# An antibody Fv against a bacterial GTP cyclohydrolase

The starting design was an antibody Fv set against the helices, strands and loops of a bacterial GTP cyclohydrolase, possibly a single domain of the enzyme. All structures and binding effects here were inferred by computation, and none was observed experimentally.

Target: MFLIELTYIRDLAYIDSLLRAHNAFLQQHYDAGHFLFSGRKVPREGGLIVANFSSLQAAHEAIQQDPFYQYGAAEYRFIEFAPTRVHPDAQQQFEHVVNNN

Starting Fv: VH: EVQLVESGGGLIQPGGSLRLSCAASGLTLSRHYMHWVRQAPGKGLEWVSVLESVGFAKYADSVKGRFTISRNNSKNTLYLQMNSLRAEDTAIYYCARQYANILNSWGQGTLVTVSS VL: DIQMTQSPSSVSASVGDRVTITCRASQGIRDNLAWYQQKPGKAPQLLIYAASELQSGVPPRFSGSGSGTDFTLTITSLQPEDFASYYCQQLLMKAPPTFGGGTKVEIK

Predicted starting complex, target first:
């Protein structure tokens, strides 16, 4: 599993001009089962994506499809982690990524 | 203050090998896209290579298979390993940091001369 | 690859002249264009980013314009320190970065 952190490096007007294409990129990866959860930082300085990829190379290849990557709107940091716990109310949704060892 | 200092240039024969270094201060190399750009004497700027912050590399077609970009994070130093050097590789080599789709910090360059 | 065609290759000018340099991209690049100044024996320095935004410390006699494929750098009143080479550059992360061929601005 990866936590992908986006940090904006252009102003919000530039970011907003790419949002429709960025949201289409997100939807493609949600549909593929790669992205599980995502949102904006508070304050609005970037975003976070919780993603299920088998490797850093796979996560990086997916991010190259992001218009924010392609047009230099954001910098990306990748944190790999192994999920071991999930809230009981969400257990069905996350069973395929949680390791209870 | 961001500073980039290239070194390792010199005179080499065709077919030889050379490694360039770019020592960085005022930034953490692994957080930025880092480039090599070269300029032949009396000519324009030519992009050579980029090392992405996550460690993946891209190369100009003219150097693919001969040049390797890398870094040492503990030394905060970027490298360009140049193998099978040719006369057309003669240039000043600059390292540069990318920010927001521009190369906003440049070193002073190091000269590589490939001559018989 | 995105080719950048820059013209003229050189221009002879006097102090006080207006100088115009053009750059054309082989495909649309939106505003992802930078202009650099390079003085002899020195590294390039950023003048303009995002096609029209002046870098901090750049004199207001420099201006950039254009979007899509056609871009212009203008110096409205040439000064002695402006005799240099100028380069445009595109940087779309999906494609290799490319530079224009350069324009040498020389004293007449």
């Amino acid at each position: 599993m990866f936590l992908i952190e986006l940090t904006y490096i252009r102003d919000l007007a530039y970011i907003d001009s790419l949002l429709r294409a960025h949201n289409a990129f997100l939807q493609q990866h949600y549909d593929a089962g790669h992205f599980l959860f995502s949102g904006r930082k508070v304050p609005r300085e970037g975003g976070l994506i919780v993603a299920n990829f088998s490797s850093l190379q796979a996560a990086h290849e997916a991010i190259q499809q992001d218009p924010f990557y392609q047009y230099g709107a954001a910098e990306y940091r990748f944190i790999e982690f192994a999920p071991t716990r999930v809230h009981p109310d969400a257990q069905q949704q996350f069973e395929h990524v949680v390791n209870n060892n | 203050e961001v500073q980039l200092v290239e070194s390792g240039g010199g005179l080499i024969q065709p077919g030889g090998s050379l490694r360039l270094s770019c020592a960085a201060s005022g930034l953490t190399l692994s957080r930025h896209y880092m480039h090599w750009v070269r300029q032949a004497p009396g000519k324009g700027l030519e992009w050579v290579s980029v090392l992405e912050s996550v460690g993946f590399a891209k190369y100009a077609d003219s150097v693919k298979g001969r040049f390797t970009i890398s870094r040492n994070n503990s030394k905060n130093t970027l490298y360009l390993q140049m193998n099978s050097l040719r006369a057309e590789d003669t240039a000043i080599y600059y390292c540069a940091r990318q920010y927001a789709n521009i190369l906003n910090s440049w070193g002073q360059g190091t000269l590589v001369t490939v001559s018989s | 690859d995105i080719q950048m065609t820059q013209s003229p290759s050189s221009v002879s000018a006097s102090v006080g002249d207006r100088v115009t340099i053009t750059c054309r991209a082989s495909q649309g690049i939106r505003d992802n264009l930078a202009w650099y100044q390079q003085k002899p024996g020195k590294a390039p320095q950023l003048l303009i980013y995002a096609a029209s935004e002046l870098q901090s410390g750049v004199p207001p006699r420099f201006s950039g314009s254009g979007s899509g494929t056609d871009f212009t750098l203008t110096i409205t009143s040439l000064q002695p320190e402006d005799f240099a080479s100028y380069y445009c550059q595109q940087l779309l992360m999906k494609a290799p970065p490319t530079f224009g061929g350069g324009t040498k601005v020389e004293i007449k």

Numbering runs sequentially along each chain. Antibody residues are marked VH or VL, and unmarked residues belong to the target.

In CDR-H2, VH E52 hydrogen-bonded to H60 and Y69, VH V54 rested against H60 and F78, and VH F56 covered Q57 and H60. In CDR-L1, VL R30 hydrogen-bonded to S17 and leaned on Y71, VL D31 formed a salt bridge with R10, and VL N32 hydrogen-bonded to Y14. From CDR-L3, VL L92, M93 and K94 lined the helical stretch from Y69 to Y71.

## The heavy chain at F78 and I9

VH V54K ranked lower than the starting design. The valine had fitted against H60 and F78, whereas the lysine mutant could not be docked reliably. This ring-lined spot probably disfavors a charge.

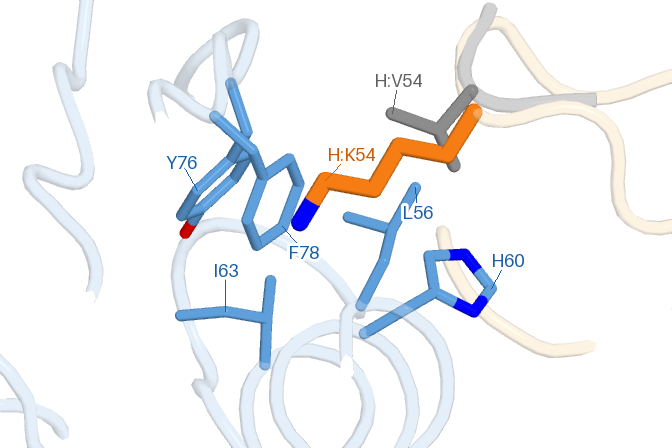
VH V54K laid onto the earlier pose near L56, H60 and F78, with the old side chain gray, the new one orange and target residues blue. In every panel, a dashed line is a polar contact in that particular model; only those that persist from model to model count as bonds in the text.

VH A100R increased predicted affinity and became the current lead. In CDR-H3, alanine had only grazed the loop residue I9, while arginine lay against it, plausibly using its long aliphatic stem. VL K94 also gained a backbone hydrogen bond with Q70.

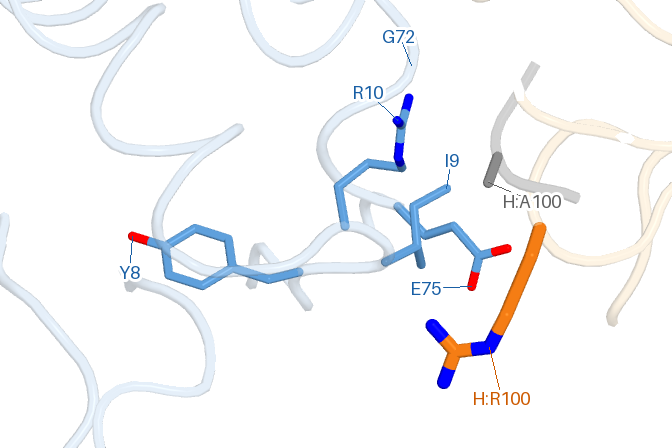
VH A100R beside Y8, I9, R10 and E75.

VH V54D was predicted to bind far more weakly than this lead. No dependable pose replaced the valine's contacts with H60 and F78. With both charges faring poorly, the site appeared to prefer a nonpolar residue.

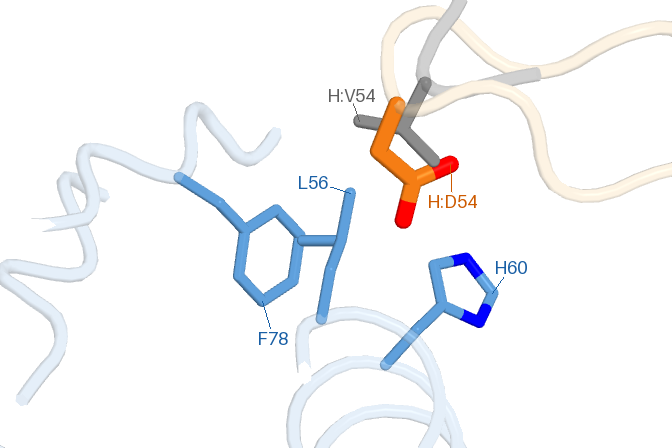
VH V54D with L56, H60 and F78.

## The Y71 patch and the H60 helix

VL R30I left predicted affinity essentially unchanged and was not kept. Arginine had hydrogen-bonded to S17 and touched L18 and Y71. Isoleucine instead settled against Y14 and Y71, and VL N32 picked up a hydrogen bond to R10. The S17 bond was apparently replaceable.

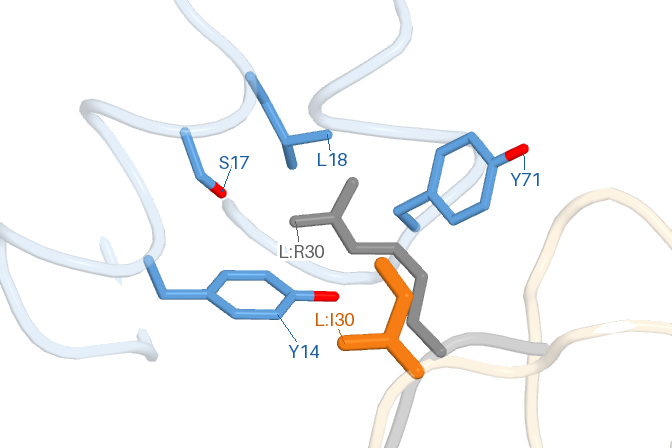
VL R30I among Y14, S17, L18 and Y71.

VH F56H was predicted to diminish binding. Phenylalanine had spread across L56, Q57 and H60, but the smaller, more polar histidine only brushed Q57 and Q64. Hydrogen bonds from VH E52 to Y69, VH K58 to Q64 and VL M93 to Q70 disappeared. New contacts (VH V54 with L56, VH R100 with E75, VL N32 with Y71) apparently did not compensate.

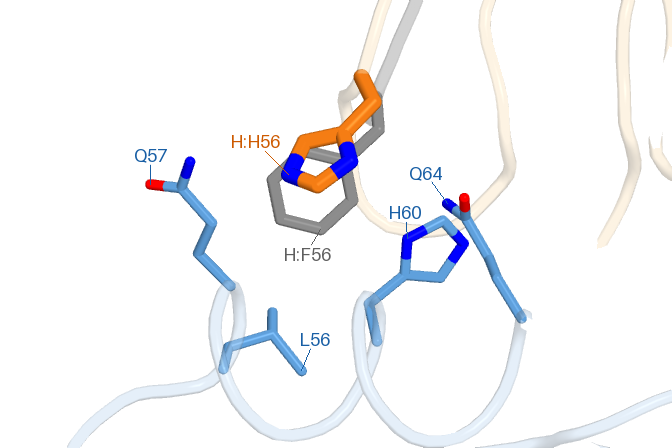
VH F56H facing L56, Q57, H60 and Q64.

With VH K58L, predicted affinity decreased sharply. The lysine had donated hydrogen bonds to Q64 and Y69, which a leucine side chain cannot do. That loss may explain why the mutant's placement became uncertain.

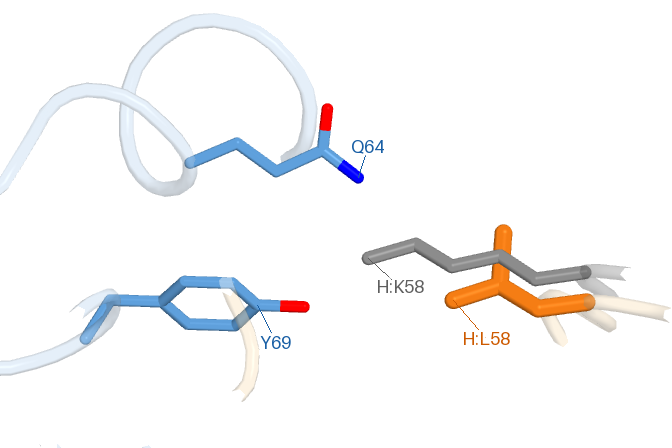
VH K58L next to Q64 and Y69.

VL R30S also ranked far lower, without a trustworthy pose. Serine is probably too small to cover Y71 as both arginine and isoleucine had.

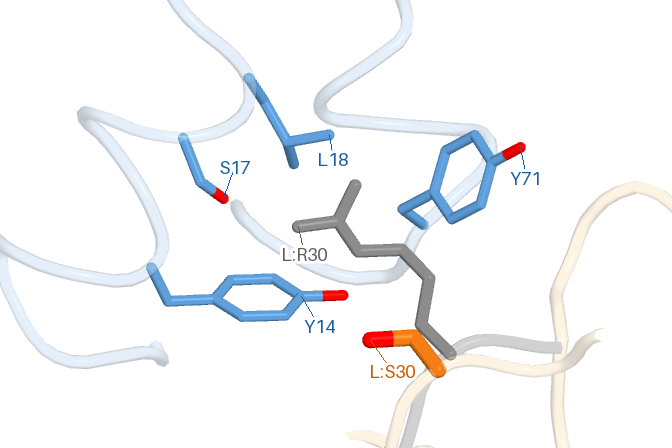
VL R30S near Y14, S17, L18 and Y71.

## CDR-H3 and the light-chain loops

The triple mutant VH R100Q/VL R30K/VL K94R was predicted to bind more weakly. VH Q100 stayed against I9 and added a hydrogen bond to its backbone. VL K30 kept Y71 but lost S17 and L18, and VL R94 held Q70 and Y71 without the backbone bond to Q70. Farther away, VH F56 lost L56 and VH K58 lost Q64. The cost could not be assigned to any one mutation.

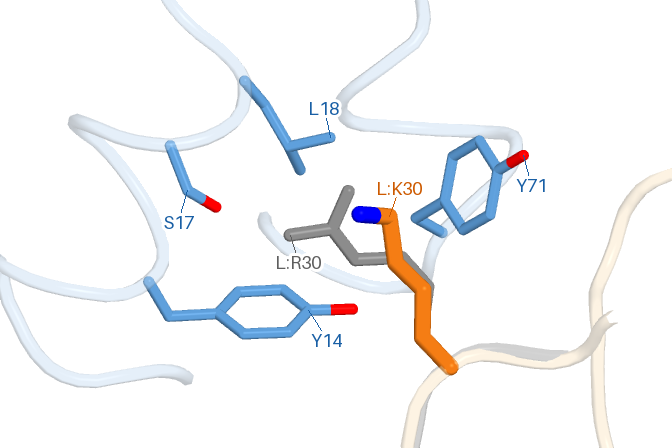
The triple mutant's VL R30K with Y14, S17, L18 and Y71.

VH R100W decreased predicted affinity steeply. Arginine's contact with I9 gave way to an unreliable pose. Alanine, glutamine and arginine had all been accommodated here, so the broad, rigid indole may have been too bulky.

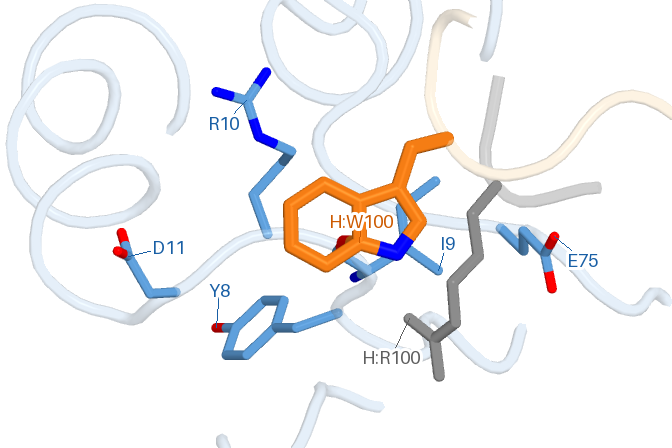
VH R100W alongside Y8, I9, R10 and E75.

VH R100A/VH N101S/VL M93L ranked far below the current lead and could not be placed with confidence. In the lead, VH R100 met I9, VH N101 hydrogen-bonded to the G72 backbone, and VL M93 lay along Y69 and Q70. The starting design had docked with VH A100, which casts suspicion on the other two mutations without separating them.

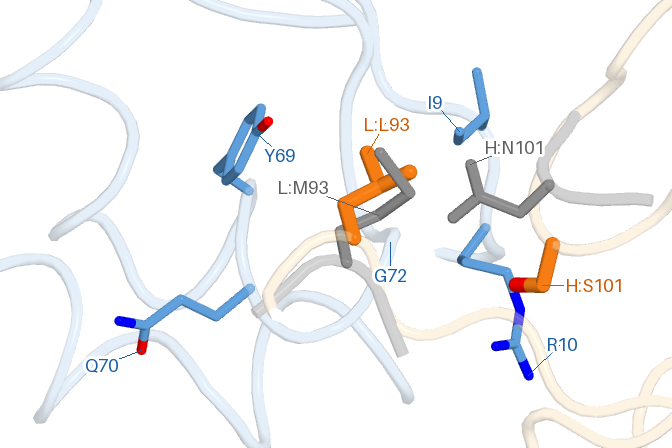
VL M93L and VH N101S near I9, Y69, Q70 and G72.

VL R30E was predicted to diminish binding greatly. Arginine's contacts with S17, L18 and Y71 went with the loss of a credible pose. Like serine, glutamate probably offered too little nonpolar surface for this patch.

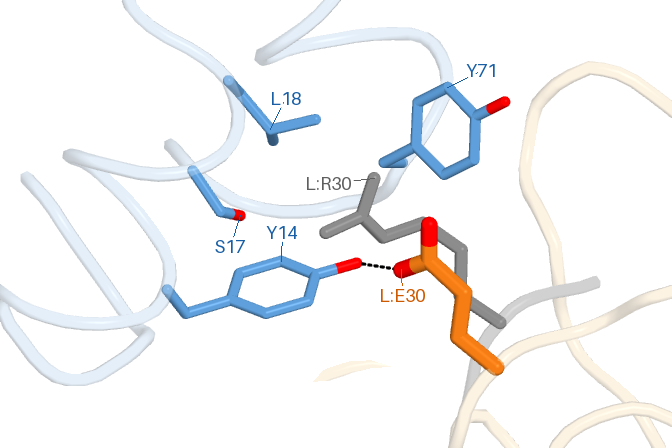
VL R30E amid Y14, S17, L18 and Y71.

VH I102P/VL R30I/VL A95G ranked far higher, and all three mutations passed into the new lead. VL I30 again traded S17 and L18 for Y14 while keeping Y71, and VL K94 lost its backbone bond with Q70. Neither VH 102 nor VL 95 touched the target steadily before or after, so the contacts did not explain the gain. Because VL R30I alone had been neutral, the proline, the glycine or the combination may have helped by altering loop conformation.

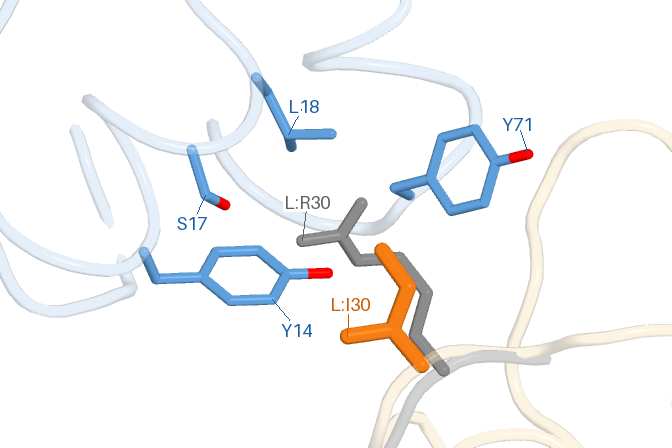
VL R30I in this triple mutant, with Y14, S17, L18 and Y71.

## The Y76 strand, Q70, R10 and Y71

VH S53Y ranked lower than the new lead. Serine had made no lasting contact, whereas tyrosine lay against Y76 and hydrogen-bonded to its backbone. VH E52 also gained packing against Y69. These added contacts left the decline unexplained.

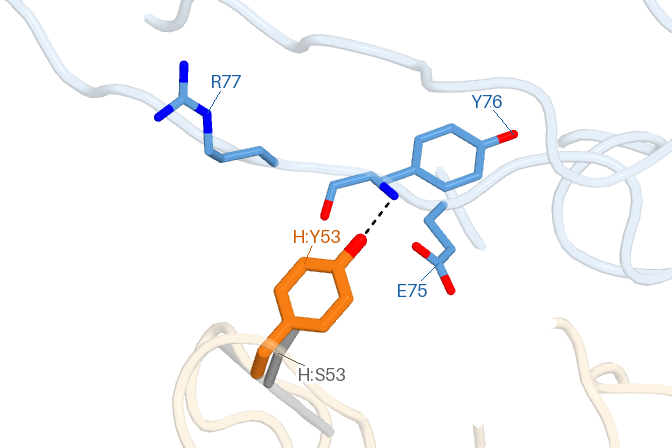
VH S53Y by E75, Y76 and R77.

Predicted affinity decreased with VL K94R, now made alone. Both side chains lay against Q70, but arginine lacked lysine's hydrogen bond to Y71. It had kept that bond in the earlier triple mutant, so the bond's loss was only a tentative explanation.

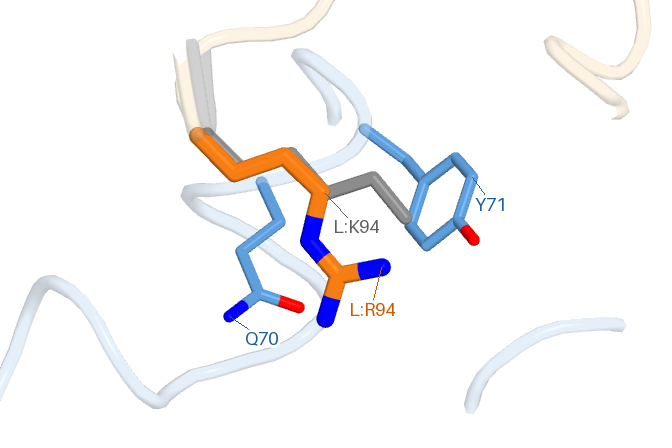
VL K94R at Q70 and Y71.

VL A50E was predicted to boost binding and was carried forward. In CDR-L2, alanine had scarcely reached R10. Glutamate pressed against it and formed a salt bridge, joining VL D31 around that positive charge, which probably accounted for the benefit. VH N101 also gained packing against G72 and a hydrogen bond to its backbone.

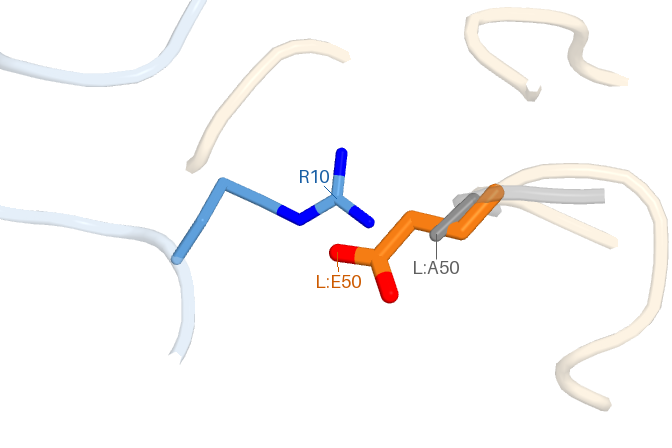
VL A50E opposite R10.

VL L92M was predicted to bind much more weakly than the current lead. Both leucine and methionine rested against Y71, so the contacts offered no clear reason. The branched, less flexible leucine may have fitted the ring better.

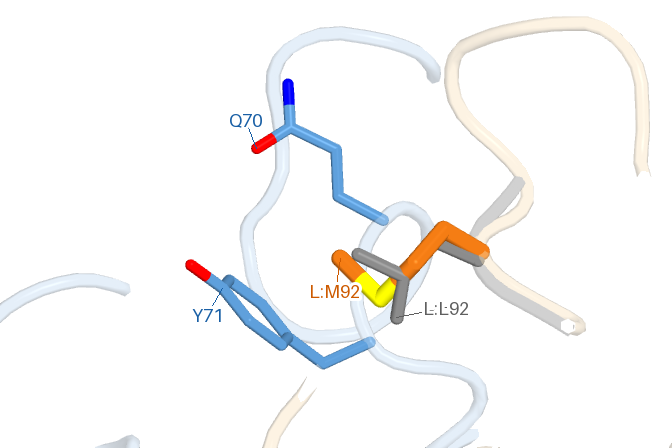
VL L92M beside Q70 and Y71.

## The interface as a whole

The best design carried VH A100R/VH I102P/VL R30I/VL A50E/VL A95G. It ranked far higher than the start and had a confidently predicted interface.

Final Fv: VH: EVQLVESGGGLIQPGGSLRLSCAASGLTLSRHYMHWVRQAPGKGLEWVSVLESVGFAKYADSVKGRFTISRNNSKNTLYLQMNSLRAEDTAIYYCARQYRNPLNSWGQGTLVTVSS VL: DIQMTQSPSSVSASVGDRVTITCRASQGIIDNLAWYQQKPGKAPQLLIYEASELQSGVPPRFSGSGSGTDFTLTITSLQPEDFASYYCQQLLMKGPPTFGGGTKVEIK

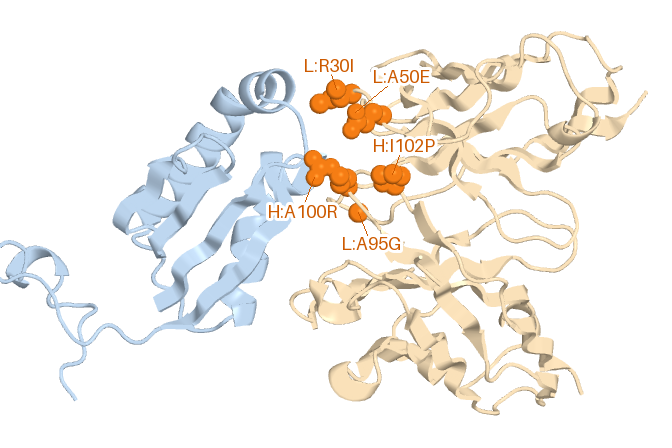
The final complex, with the target pale blue, the Fv pale orange and side chains that differ from the start as orange spheres.

The predictions favored nonpolar cover on the target's rings: valine at VH 54 by F78, phenylalanine at VH 56 on H60, and leucine at VL 92 on Y71. VL 30 suited isoleucine or arginine, both able to lie against Y71. On the polar side, they favored lysine at VH 58 for Q64 and Y69, lysine at VL 94 by Q70, and glutamate at VL 50 with VL D31 around R10. Arginine at VH 100 suited I9, while VH P102 and VL G95 were supported only together with VL I30. VH E52, VH N101, VL N32 and VL M93 also held the interface, though none was varied alone.

The predictions argued against a charge at VH 54, histidine at VH 56, leucine at VH 58, and serine or glutamate at VL 30. Large aromatics at VH 53 or VH 100 were also disfavored, as were the seemingly conservative VL L92M and VL K94R.